The target is a PqqD family protein from Ectothiorhodospiraceae; the sequence used here may represent just one domain. The site combines a group of β-strands with neighboring helices and loops, and the binder is a 64-residue miniprotein that lays one of its own strands alongside a target strand.

Target sequence: MASAPDPNPATTQRCWQAATLPAAHIRQWEQRWVVYDHRSGETHLLEGAAGALFQWLHQAPRTEMELIEKCDRDWGQDVADAEAFTEQLLAELRRRQLVKERK

Starting binder: QEEEEEEEEEEELEEVERLFRETVPRATILFGFYPSPISNRREKIRFLRKLIEIVREFRALDRQ

Co-folded model of the target and the binder:
Amino acid sequence: MASAPDPNPATTQRCWQAATLPAAHIRQWEQRWVVYDHRSGETHLLEGAAGALFQWLHQAPRTEMELIEKCDRDWGQDVADAEAFTEQLLAELRRRQLVKERK
Amino acid sequence: QEEEEEEEEEEELEEVERLFRETVPRATILFGFYPSPISNRREKIRFLRKLIEIVREFRALDRQ
């Protein structure tokens, strides 16, 4: 049996986690999160989906598929492509060193 | 009367914005789906005061 290449191992197997930041440096009110990054001294304001994804990842690592399903469930009526939306949010959070891929 | 209230709100907003810049000099804002949260001056004042309070709490924790 010839093995087919894995159909989308990077997409289905990606696992994300929040940067290790103390919970005391994260505050939430309404749909806003304020996150202090003691490593850089920067303070980040996250709103809406960006804050919700960050908070969910801060609780536990999640696969990218889980994150896409959450965004689709919670904001799918407002976005045309939940996968692209989620990947854009993750890229922005990663660029700011608030999340990272595991391994 | 209405004009005086608007002028007072604008003055308060300017004062709170000044305090915010002094308190949070290196703020980075990342908006997910929402482009701008605030268009009302009173709500913006309340939002900035809340941010200032939170940042002061963070600074107090860092001193420990």

All structures and binding effects below are computed predictions that only experiments could confirm. Mutations always refer to the binder, and each candidate is built from and compared with the current lead, initially the starting binder.

## Candidate 1: F31L/F58I

Binder Phe31, on the strand, grazes target Glu47, while Phe58, in the second helix, rests against target His25, Arg27, Val34 and Tyr36. Predicted affinity is essentially unchanged, so the starting binder remains the lead. Both replacements keep the same partners, suggesting that these aliphatic side chains can stand in for the rings here.

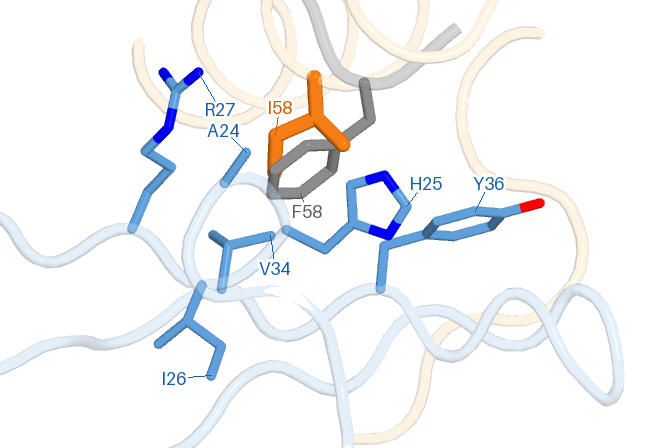
F58I beside target His25, Arg27, Val34 and Tyr36, with the old side chain gray, the new one orange and target residues blue. In every panel, a dashed line is a polar contact in that particular model; a bond that most other predictions lack is treated as absent in the text.

## Candidate 2: F33P/I38Y

In the loop after the binder's strand, Phe33 contacts target Asp78, Val79 and Phe85, and Ile38 brushes target Arg32. The modelled interface holds level, and neither mutation is kept. Pro33 meets target Trp75 instead, Tyr38 finds no lasting partner, and binder Arg46 gains a salt bridge to target Glu30. The loop seems able to trade one contact for another.

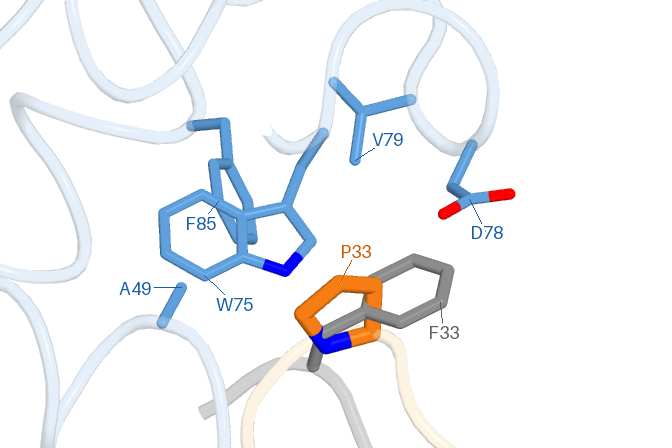
F33P with target Trp75, Asp78, Val79 and Phe85.

## Candidate 3: A27F/I29A

Both mutations lie on the binder's strand, where Ala27 only just reaches target Thr43 and Ile29 leans on target Leu45. The pair is expected to enhance affinity greatly and becomes the current lead.

Phe27 covers target Thr43 and Leu45, while Ala29 retains Leu45 and hydrogen-bonds through its backbone to target Arg96. Binder Leu30 adds a backbone hydrogen bond to target Glu47. The ring probably buries surface that alanine left open, although this pair alone cannot apportion the gain.

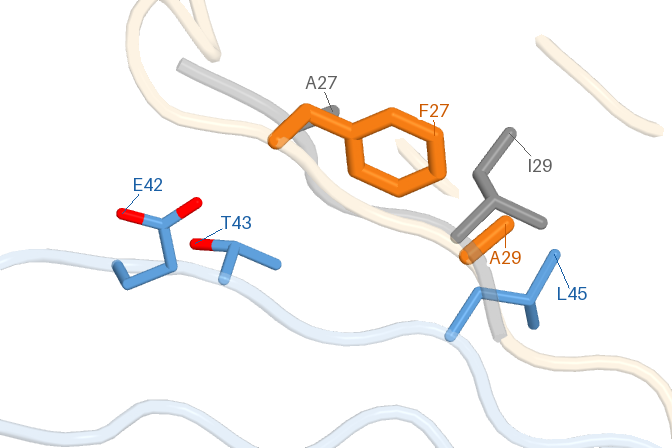
A27F and I29A with target Glu42, Thr43 and Leu45.

## Candidate 4: F47N/F58D

In the binder's second helix, Phe47 contacts target Trp29, Arg32 and Leu45, and Phe58 spans target His25, Ile26, Arg27, Val34 and Tyr36. The modelled interface deteriorates sharply, and the lead stands. Asn47 loses Leu45, and Asp58 exchanges its packing for a salt bridge to target Arg27. An ion pair apparently cannot repay the nonpolar contact lost at these positions.

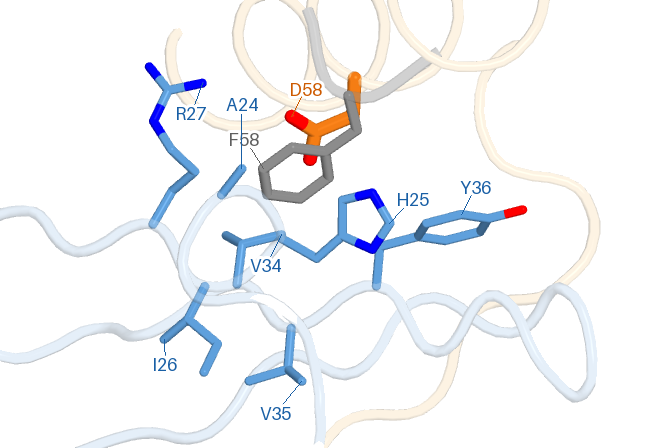
F58D among target His25, Ile26, Arg27, Val34 and Tyr36.

## Candidate 5: P35A/L51I

Binder Pro35, in the loop, lightly touches target Glu47, and helical Leu51 lies against target Trp29. Here the modelled interface improves, and both mutations enter the lead. Ala35 settles against Glu47, and binder Ser36 gains a backbone hydrogen bond to target Arg32, while Ile51 only skims target Trp29 and Val34. Removing proline may let the loop adjust, but either mutation could be responsible.

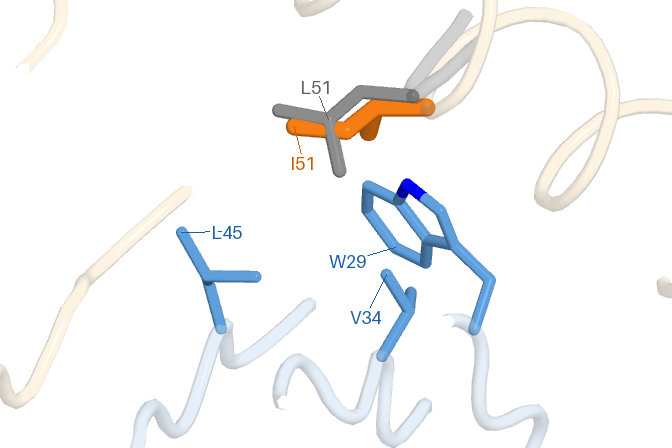
L51I near target Trp29, Val34 and Leu45.

## Candidate 6: A35D/I54K

Binder Ala35 adjoins target Glu47, and helical Ile54 sits against target Arg27, Trp29 and Val34. These mutations are expected to reduce affinity and are dropped. Asp35 has no stable partner, and the hydrogen bond from binder Ser36 disappears. Lys54 keeps isoleucine's neighbors. Charge is a plausible cause, since the aspartate replaces a residue beside a glutamate and the lysine lies beside an arginine.

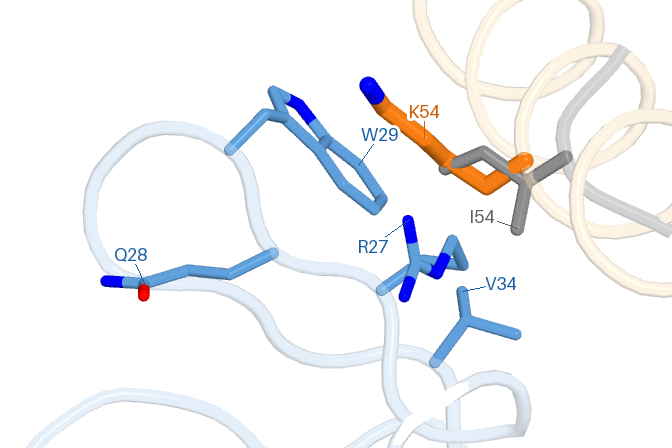
I54K with target Arg27, Trp29 and Val34.

## Candidate 7: A29I/Y34S

Binder Ala29 touches target Leu45, while the loop's Tyr34 contacts target Trp75 and hydrogen-bonds to target Asp78. Expected affinity stays about the same, as does the lead. Ile29 still meets Leu45, and Ser34 merely grazes target Gly48, so the tyrosine's contacts look dispensable. Restoring isoleucine at no evident cost also points to Phe27 as the likelier source of the gain in candidate 3.

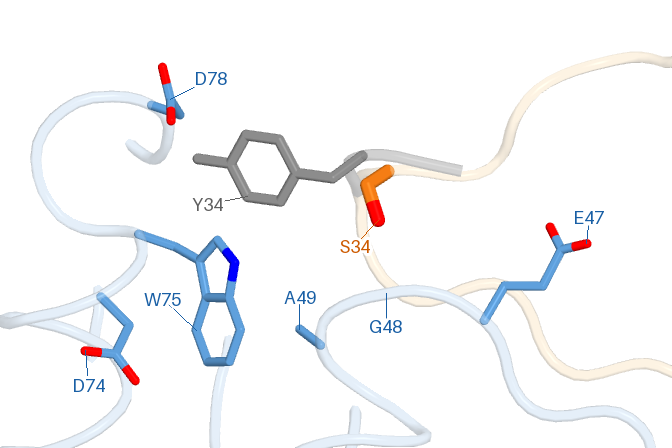
Y34S with target Gly48, Trp75 and Asp78.

## Candidate 8: Y34E/F58Y

Binder Tyr34 lies against target Trp75 and Asp78, and Phe58 contacts target Ala24 through Arg27, plus Val34 and Tyr36. A large loss of affinity is predicted, so the candidate is set aside.

Glu34 puts a negative charge near target Asp78; since serine was tolerated, repulsion is a likelier problem than the missing ring. Tyr58 hydrogen-bonds to the target backbone at His25, Arg27 and Val34 but retains packing only with His25 and Tyr36, which may also be a poor exchange.

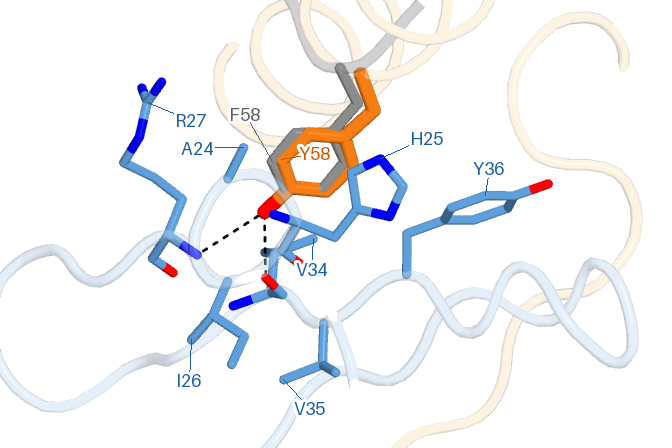
F58Y with target His25, Arg27, Val34 and Tyr36.

## Candidate 9: E22R/F27I

Glu22, in the binder's first helix, has no persistent target contact, whereas Phe27 covers target Thr43 and Leu45. The modelled interface deteriorates markedly, leaving the lead in place. Arg22 also lacks a partner, and Ile27 reaches only Thr43. The shorter, branched side chain probably cannot span the same surface, though the charge reversal could contribute indirectly.

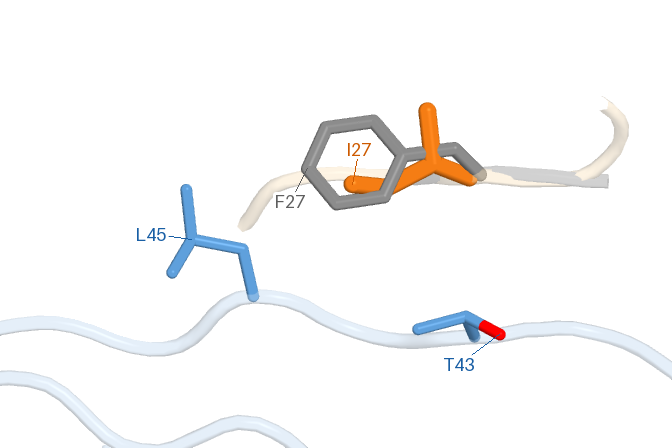
F27I beside target Thr43 and Leu45.

## Candidate 10: G32K/K50W

Gly32, at the end of the binder's strand, shares a backbone hydrogen bond with target Glu47. Binder Lys50 rests on target Trp29, close to the like charge of target Arg27. This pair is expected to reduce affinity severely and is not retained. The binder can no longer be placed reliably, so its new contacts are unknown. Either larger side chain might crowd the interface.

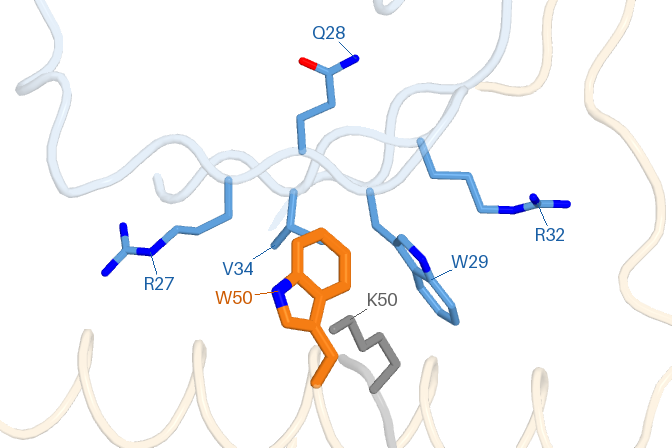
K50W with target Arg27, Trp29 and Val34.

## Candidate 11: I54D/F58M

Binder Ile54 and Phe58, a helical turn apart, share target Arg27 and Val34, with Ile54 also reaching target Trp29. Predicted affinity falls steeply, and the lead is unchanged. Asp54 forms a salt bridge with Arg27 but gives up Trp29 and Val34, while Met58 loses target Ala24, Ile26 and Val34. As in candidate 4, nonpolar coverage appears to be worth more than an added ion pair.

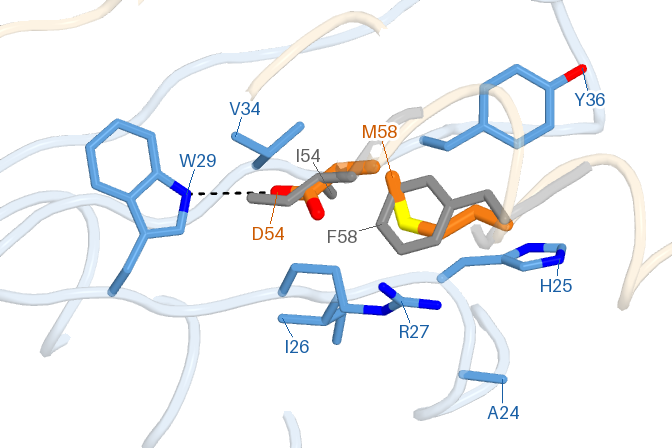
I54D and F58M with target His25, Arg27, Trp29, Val34 and Tyr36.

## Candidate 12: F27L/F33L

Binder Phe27 lies across target Thr43 and Leu45, and Phe33 touches target Phe85. With leucine at both positions, the modelled interface deteriorates badly, and the candidate is discarded. No dependable binding arrangement emerges. Because position 33 earlier accepted proline and Ile27 appeared in another large loss, removal of the ring at 27 is the stronger suspect.

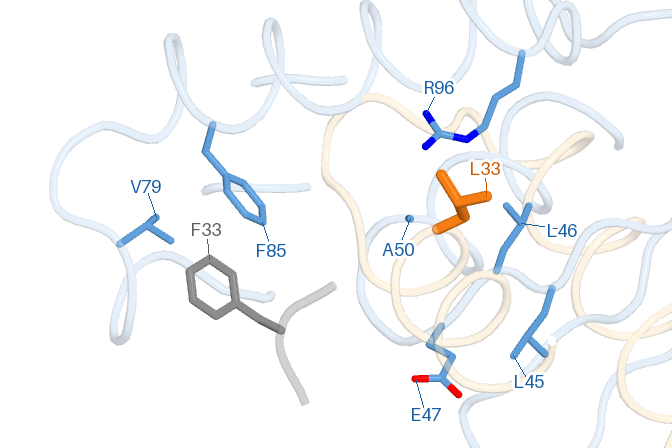
F33L, overlaid on the lead's pose, with target Val79 and Phe85.

## Candidate 13: F31S/G32A

On the binder's strand, Phe31 leans against target Glu47, and Gly32 hydrogen-bonds to that residue's backbone. The mutations are expected to enhance affinity, making this candidate the current lead.

Ser31 hydrogen-bonds to Glu47. Ala32 keeps its backbone bond, adds another to target Ala49, and nestles among target Ala49, Ala50, Phe85 and Leu89. A hydroxyl suits an acidic neighbor, and a methyl group plausibly fills a hollow too small for lysine, but their separate contributions are unresolved.

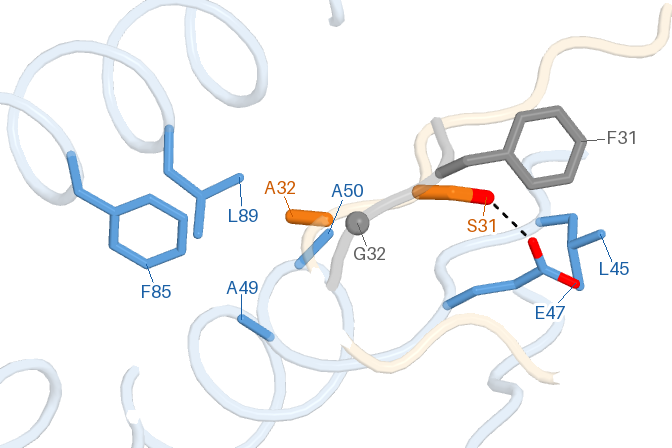
F31S and G32A with target Glu47, Ala49, Ala50, Phe85 and Leu89.

## Candidate 14: F27Y/A29M

Binder Phe27 contacts target Thr43 and Leu45, while Ala29 touches Leu45 and bonds through its backbone to target Arg96. The modelled interface is comparable, so the lead is retained. Tyr27 loses Thr43 but keeps Leu45, and Met29 preserves both of alanine's interactions. An aromatic ring against Leu45 seems to be what counts at 27, with size mattering little at 29.

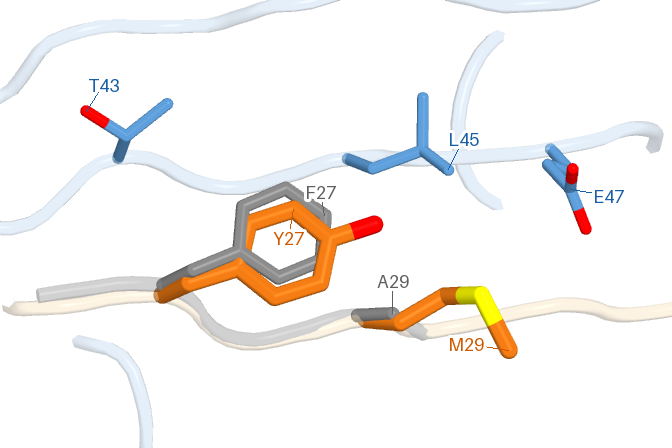
F27Y and A29M with target Thr43, Leu45 and Glu47.

## Candidate 15: Y34S/A35P

In the current lead's loop, Tyr34 contacts target Gly48 and Trp75, and Ala35 no longer has a consistent partner. Little change in affinity is predicted, and neither mutation is adopted. Ser34 meets target Glu47, and Pro35 meets target Gln31 and Arg32. Proline's harmless return in this setting cautions against crediting the gain in candidate 5 to P35A alone.

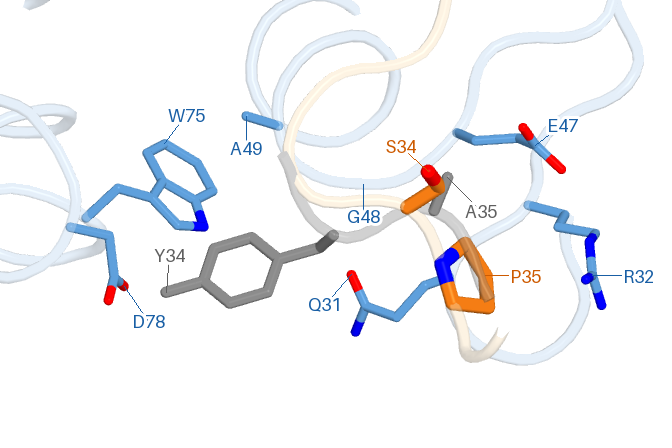
Y34S and A35P with target Gln31, Arg32, Glu47, Gly48 and Trp75.

## Candidate 16: F47A/D62A

Binder Phe47 rests against target Arg32 and Leu45, and Asp62, farther along the helix, hydrogen-bonds to target His25. Trimming both is expected to reduce affinity drastically, so the lead stays. The prediction yields no trustworthy placement of the binder. Losing Phe47 may remove an anchor, consistent with candidate 4, but the loss of Asp62 could matter too.

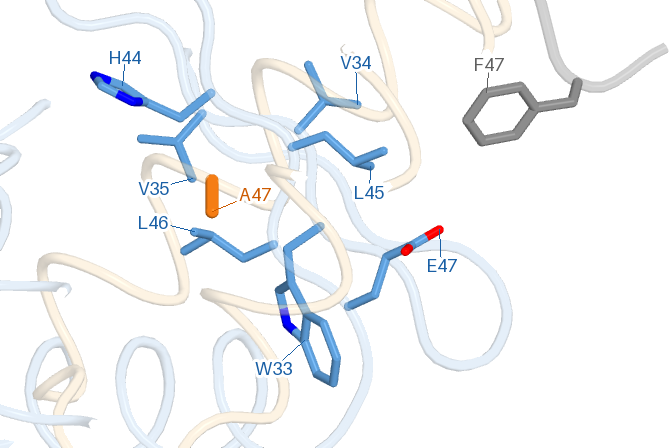
F47A, overlaid on the lead's pose, with target Val34, Leu45 and Glu47.

## Candidate 17: F33V/I38L

Binder Phe33 now contacts target Trp75 and Asp78, while Ile38 skims target Arg32. The modelled interface neither improves nor deteriorates appreciably, and the lead holds. Val33 keeps both partners and adds target Ala49 and Phe85, and Leu38 remains peripheral. Why the extra contacts bring no benefit is unclear.

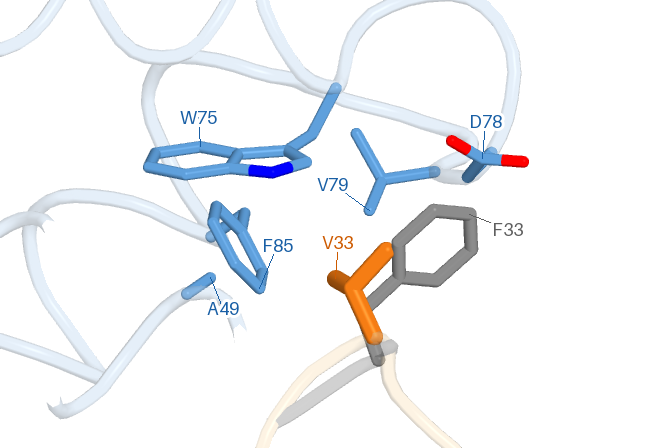
F33V with target Ala49, Trp75, Asp78 and Phe85.

## What the target wants from a binder

The best design overall is candidate 13, carrying A27F/I29A/F31S/G32A/P35A/L51I. Its interface is predicted with confidence and is expected to bind far more tightly than that of the starting binder.

Final binder: QEEEEEEEEEEELEEVERLFRETVPRFTALSAFYASPISNRREKIRFLRKIIEIVREFRALDRQ

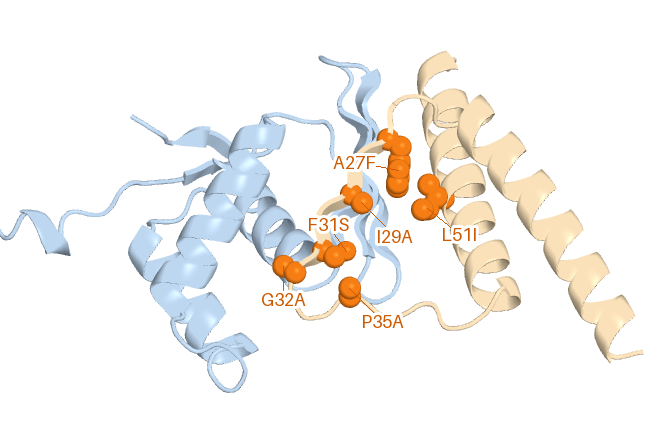
The final complex, with the target pale blue, the binder pale orange and side chains that differ from the start as orange spheres.

The predictions favor a binder strand, residues 26 to 32, hydrogen-bonded to the target backbone from Thr43 to Ala49. It does best with an aromatic ring at 27 over target Leu45, and with serine at 31 beside target Glu47 paired with alanine at 32. Binder Arg26 forms a salt bridge with target Glu42, and Leu30 contacts target Leu46, Leu93 and Arg96, although neither was varied. Positions 29, 33 and 34 accept several side chains.

On the binder's second helix, the predictions favor nonpolar coverage of the target's strands: phenylalanine at 47, isoleucine at 54, and phenylalanine or possibly isoleucine at 58. Binder Glu57 and Asp62 add polar contacts to target Arg27 and His25.

Because mutations came in pairs, the warnings are inferences. The predictions disfavor aliphatic residues at binder position 27, a long side chain at 32, acids at 34 or 35, small residues at 47, charge at 54, and trading the packing at 58 for salt bridges or hydrogen bonds.